A helical minibinder against a Brucella terminase small subunit

The binder covered a long, mostly helical surface of the terminase small subunit from Brucella, where hydrophobic side chains lie among charged and polar ones. The target sequence may represent a single domain of that protein. All structures and binding outcomes described here were computed, and none came from an experiment.

Target sequence: MTLSGEELATILNLTDRRIRQLAAEGVIERAVEHGRYLLHPSVSRYVTALESRRDPELQELNRTRAKMAKVDLAKREGSLIALDESLGIVDELVGTFVSTLNMIPAMIIDQAGLSQAEFVRQRRRVEDIIDTVRMKLVEDLAKVADQLPKPQAVE

Starting binder sequence: SDDEVDAEIAEFMKGWSEEEKKDWKKKHNEKIEVSEAFEKKLVDLINEALDLKEALRNGEVDNKEFADKLQKIKEKYEKESAEYLKKFNAIDE

Structure prediction before any mutation:
Amino acid sequence: MTLSGEELATILNLTDRRIRQLAAEGVIERAVEHGRYLLHPSVSRYVTALESRRDPELQELNRTRAKMAKVDLAKREGSLIALDESLGIVDELVGTFVSTLNMIPAMIIDQAGLSQAEFVRQRRRVEDIIDTVRMKLVEDLAKVADQLPKPQAVE
Amino acid sequence: SDDEVDAEIAEFMKGWSEEEKKDWKKKHNEKIEVSEAFEKKLVDLINEALDLKEALRNGEVDNKEFADKLQKIKEKYEKESAEYLKKFNAIDE
């Protein structure tokens, strides 16, 4: 069953512009006919998309779980994964831990009720921690550079 | 400054009873304490991950050991983050 953008917008209580945005994002499925949309797959995907947006902390945890699924796959295929890919998985995991650190100041601050000055105070503590991590990452990159074979010039 | 932060918090609590102010301050400090403890655990996890990366790069662990140790780091992160959120959210209850 196909619908116009205006009809689908009415059903979902959205604007016609929002229907076009969701279609560009792949949430709403276009029909073959220009300006028409498939009802059933679009409604199903839209409801799923709404469920994933209800809580920023839950969304961040879900992103972390997706990265952890990639780690699970690497475990099962450990003998087949190239070294560079395995090192990259660790870098992604560390990036997740740093992202989690960055969330903490905002979680402490009730943004509806507290000033930016308290947010800056809490963020300063976390920034000091992250600066220490950055220095370790820089040290790790220096070790990698020293350990790589120097390319031989090809004449 | 700390004085500016304290003034802004006092303005935020303007009109509150002394019991409400005391309760909010206690909960706010508890959130900071729980968060600081979790921050230290995240640093420990980062160090474990970077040590594992170096061990793999240097050939000190094989792919199976790497996968097993990486899974343990992942599980510890999931456990610690879930416990942090539970403790943090419970403070306001």

The 93-residue binder had three helices. Helix 1 lay near the target loop containing L114 and S115, helix 2 ran along target residues including F97, L101 and I108, and helix 3 added contacts alongside it. A script chose the mutations, all of them in the binder. Each variant was made from, and compared with, the best design so far, called the incumbent.

F12Y, in helix 1, left predicted affinity essentially unchanged. The tyrosine rested against target G113 and L114 just as the phenylalanine had. Its added hydroxyl appeared to offer nothing at this loop, and the starting design remained the incumbent.

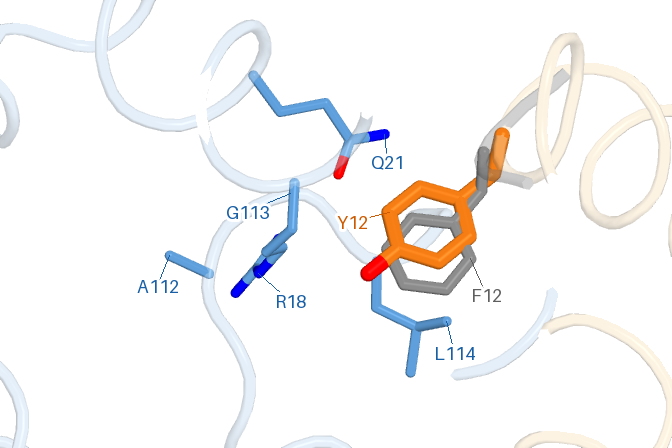
F12Y near target G113 and L114, with the old side chain in gray, the new one in orange and target residues in blue. Only one of the repeated predictions is pictured each time, with dashes for its possible hydrogen bonds; a bond that most other predictions lack is treated as absent in the text.

With F12Q, predicted affinity rose. The glutamine only grazed target L114 and S115, whereas the ring had packed against G113 and L114. Elsewhere in helix 1, binder D6 gained a salt bridge to target R121 and binder I9 met target E118, although binder E8 lost its hydrogen bond to target S115. A flexible polar side chain may have let the helix settle more favorably than an aromatic ring allowed. This variant became the incumbent.

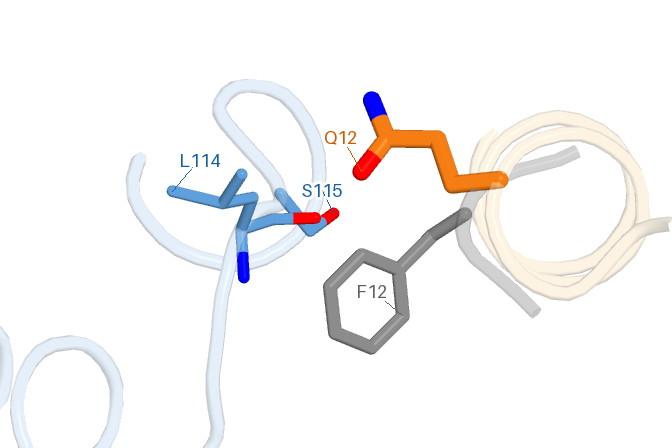
F12Q beside target L114 and S115.

Computed binding held about level for F88M, in helix 3. Methionine covered the same target residues as phenylalanine, M107 and I108, while a few contacts came and went elsewhere. This hydrophobic patch seemed to accept a flexible nonpolar chain as readily as a ring. The mutation was not kept.

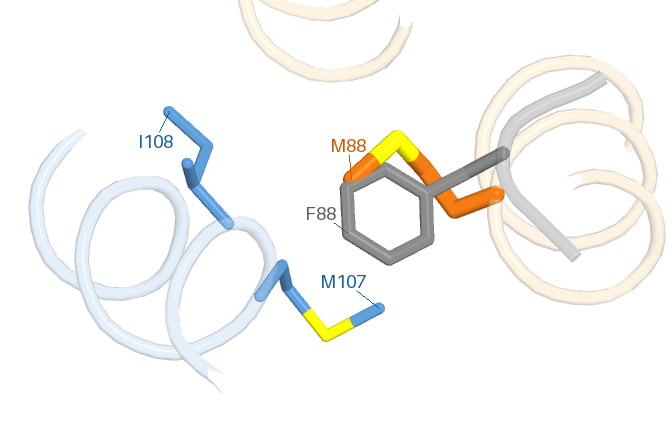
F88M against target M107 and I108.

E8D and Q12F, made together in helix 1, lowered predicted affinity. Binder E8 had packed against target A117, whereas the shorter aspartate touched and hydrogen-bonded to target S115. The restored phenylalanine returned to target G113 and L114, and the salt bridge from binder D6 to target R121 disappeared. Undoing F12Q could account for the decline, but the effect of E8D was not isolated. Both were discarded.

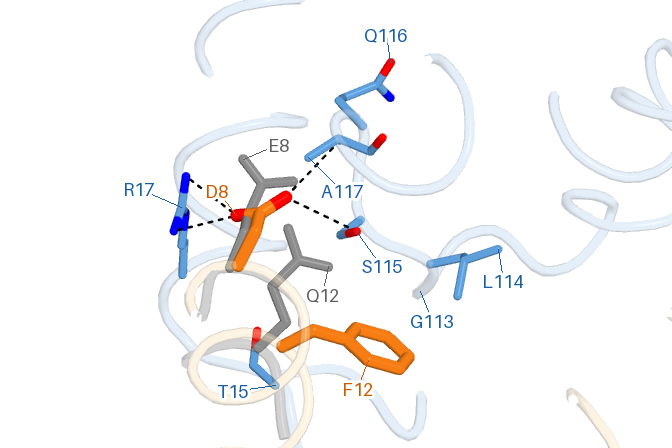
E8D and Q12F near target G113, L114, S115 and A117.

Computed binding went down with L50K, in helix 2. Leucine had packed against target K136 and L137, and lysine retained only L137. Binder R57 also lost its salt bridge to target D140. A positive charge probably fitted poorly between a target leucine and a target lysine, and new contacts elsewhere did not compensate. The incumbent kept L50.

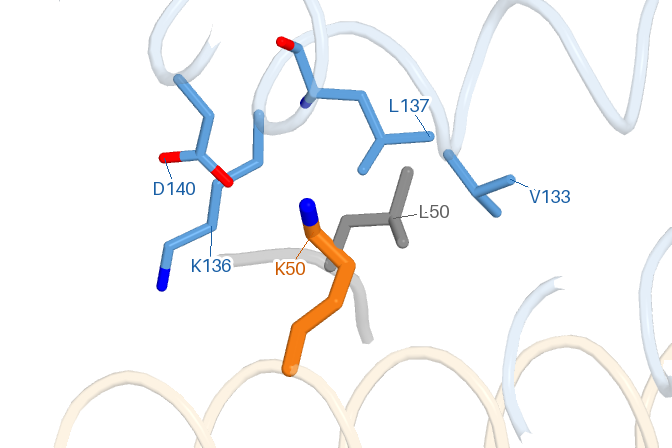
L50K among target V133, K136, L137 and D140.

Predicted affinity fell for E39F, also in helix 2. The glutamate had done two jobs, lying against target L101, I104 and I129 while forming a salt bridge with target R125. Phenylalanine kept L101 and I129 and reached V126, but gave up I104 and the salt bridge. The extra hydrophobic bulk was apparently a poor exchange for the charge pair, and the mutation was dropped.

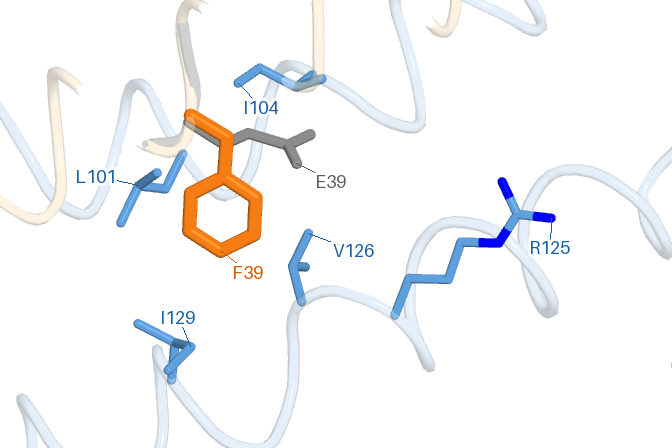
E39F among target L101, I104, R125, V126 and I129.

L56F, near the end of helix 2, made no appreciable difference to computed binding. Leucine had touched target L83, and the larger ring touched both L83 and S86. The site seemed to have room for an aromatic side chain without rewarding it, so the incumbent stood.

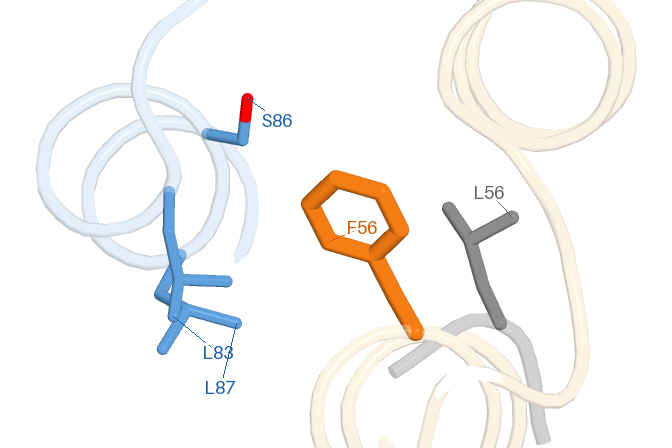
L56F beside target L83, S86 and L87.

Combining I46E in helix 2 with F66L in helix 3 sent predicted affinity sharply down. Binder I46 had packed against target V94, F97 and V133, and glutamate lost F97 while placing a charge next to the two valines. Binder F66 had sat against target S86 and V90, which the smaller leucine scarcely reached. The salt bridge between binder R57 and target D140 was lost as well. Both mutations plausibly weakened hydrophobic packing, but their shares could not be separated, and neither was retained.

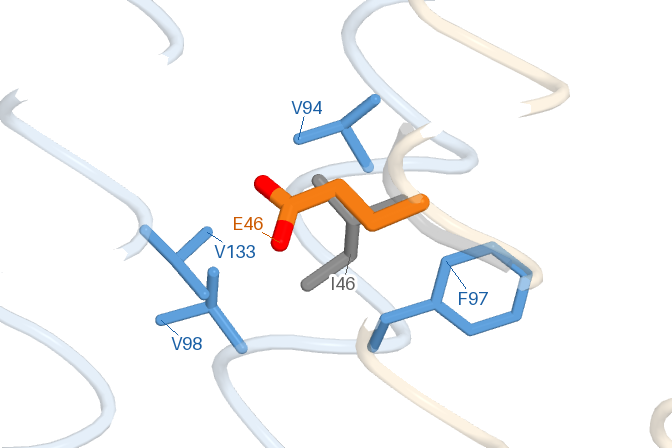
I46E among target V94, F97, V98 and V133.

For K74W, in helix 3, computed binding stayed about the same. The lysine had no steady target contact in the incumbent, whereas tryptophan spread across target L61, T64, M68, L93, T96 and F97. Binder I73 lost its contact with target L93, and some contacts formed elsewhere. These changes did not explain why so much new packing brought no gain. The mutation was not adopted.

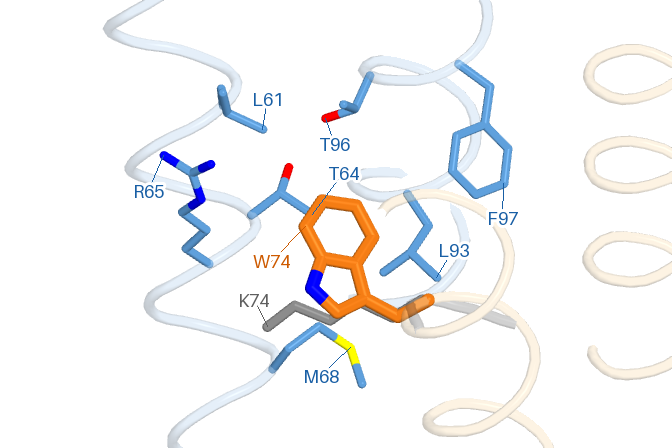
K74W among target L61, T64, M68, L93, T96 and F97.

Computed binding went up when K31H in helix 2 was paired with Y84F in helix 3. Binder K31 had made no lasting contact, while histidine packed against target Q111. Phenylalanine stayed on target M107, presenting a wholly nonpolar ring where tyrosine had carried a hydroxyl. In helix 1, binder E8 regained its hydrogen bond to target S115 and binder I9 reached target L114. Either mutation, or both, could have produced the gain. The pair joined F12Q in the new incumbent.

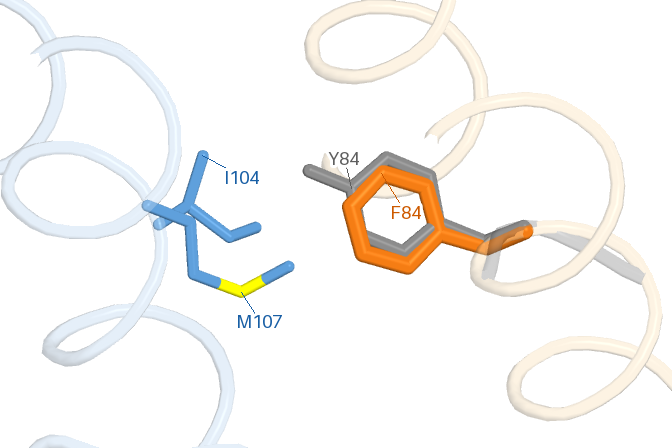
Y84F beside target I104 and M107.

I46Y reduced predicted affinity. Tyrosine kept target V94 and V133 and added V98 but, like glutamate before it, lost F97. Several helix 1 contacts also disappeared. A compact, branched hydrophobic residue thus appeared to fit this site better than a long ring with a polar tip, and I46 stayed.

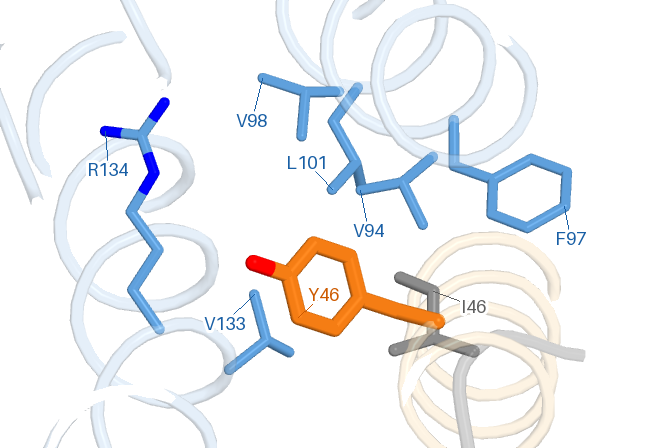
I46Y among target V94, F97, V98 and V133.

L56F, tried on the updated incumbent, again left computed binding about where it was. Leucine now contacted target L83 and L87, and phenylalanine exchanged L87 for S86. Helix 3 contacts were reshuffled, including loss of a salt bridge that binder K74 made with target D72 in this incumbent. The position had tolerated the ring in both backgrounds, but leucine was kept.

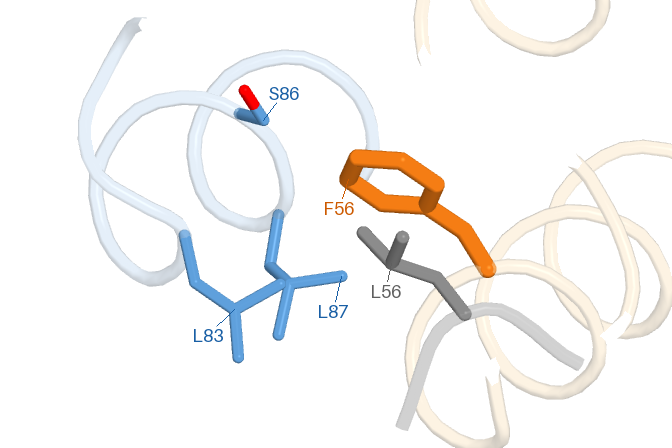
L56F near target L83, S86 and L87.

Predicted affinity dropped with Q12F and S81G together. Glutamine had packed against target L114 and S115, while phenylalanine moved back to G113 and L114. Binder E8 stopped packing against target S115, and binder I9 lost target L114 and E118. Position 81, in helix 3, had no steady target contact as either residue, though glycine can destabilize a helix. The result agreed with a preference for Q12 without ruling out a cost from S81G. The pair was rejected.

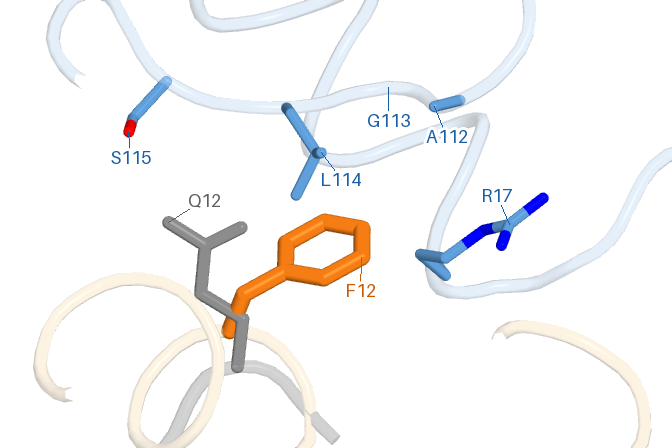
Q12F near target A112, G113, L114 and S115.

E39Q with K74A produced a large fall in computed binding. Glutamine preserved the packing against target L101, I104 and I129 but lacked the salt bridge to R125. Alanine likewise kept target M68 and lost the salt bridge to D72. The loss of these charge pairs was a likely cause, consistent with E39F, although the damage could not be assigned to either mutation alone. The incumbent was unchanged.

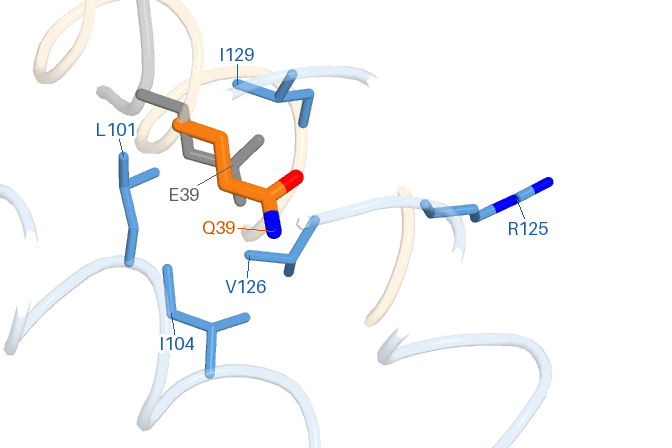
E39Q among target L101, I104, R125 and I129.

Under I32A, in helix 2, predicted affinity declined. Isoleucine had packed against target I108 and Q122, whereas alanine barely reached I108. Nearby, binder H28 lost target A112 and binder Q12 lost target L114. The small side chain probably left a gap and loosened this end of the interface, so I32 was retained.

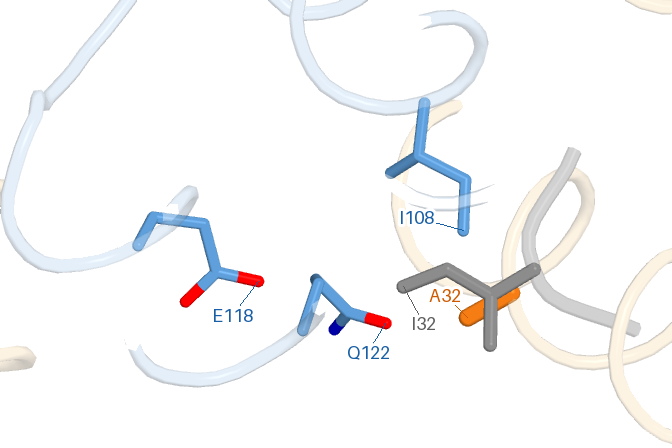
I32A near target I108, E118 and Q122.

The best design overall carried F12Q, K31H and Y84F. Its predicted affinity was far higher than that of the starting binder, and its interface was modelled with confidence.

Final binder sequence: SDDEVDAEIAEQMKGWSEEEKKDWKKKHNEHIEVSEAFEKKLVDLINEALDLKEALRNGEVDNKEFADKLQKIKEKYEKESAEFLKKFNAIDE

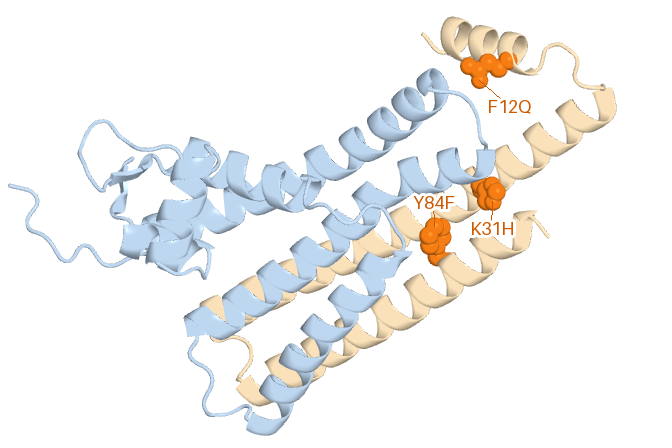
The final complex, with the target in pale blue, the binder in pale orange and the side chains that differ from the start as orange spheres.

The predictions favored a binder whose helix 2 laid well-fitted hydrophobic side chains along the target: I32 against target I108, I46 against target V94, F97 and V133, and L50 against target K136 and L137. They also favored an acidic residue at binder position 39, paired with target R125, and glutamine over an aromatic ring at position 12, beside target L114 and S115. H31 at target Q111 and F84 at target M107 were favored as a pair. Binder F66 and K74 were worth keeping, though the variants that lost ground at those positions each carried a second mutation. Binder F38, L42, K53 and Y77 also contacted the target throughout the starting and final models but were never varied.

The changes to avoid, by these predictions, were shrinking position 32, removing the charge at 39, putting tyrosine or probably glutamate at 46, and putting lysine at 50. Larger rings at 56 and 74 and methionine at 88 were tolerated, but additional contact alone did not reliably raise computed binding.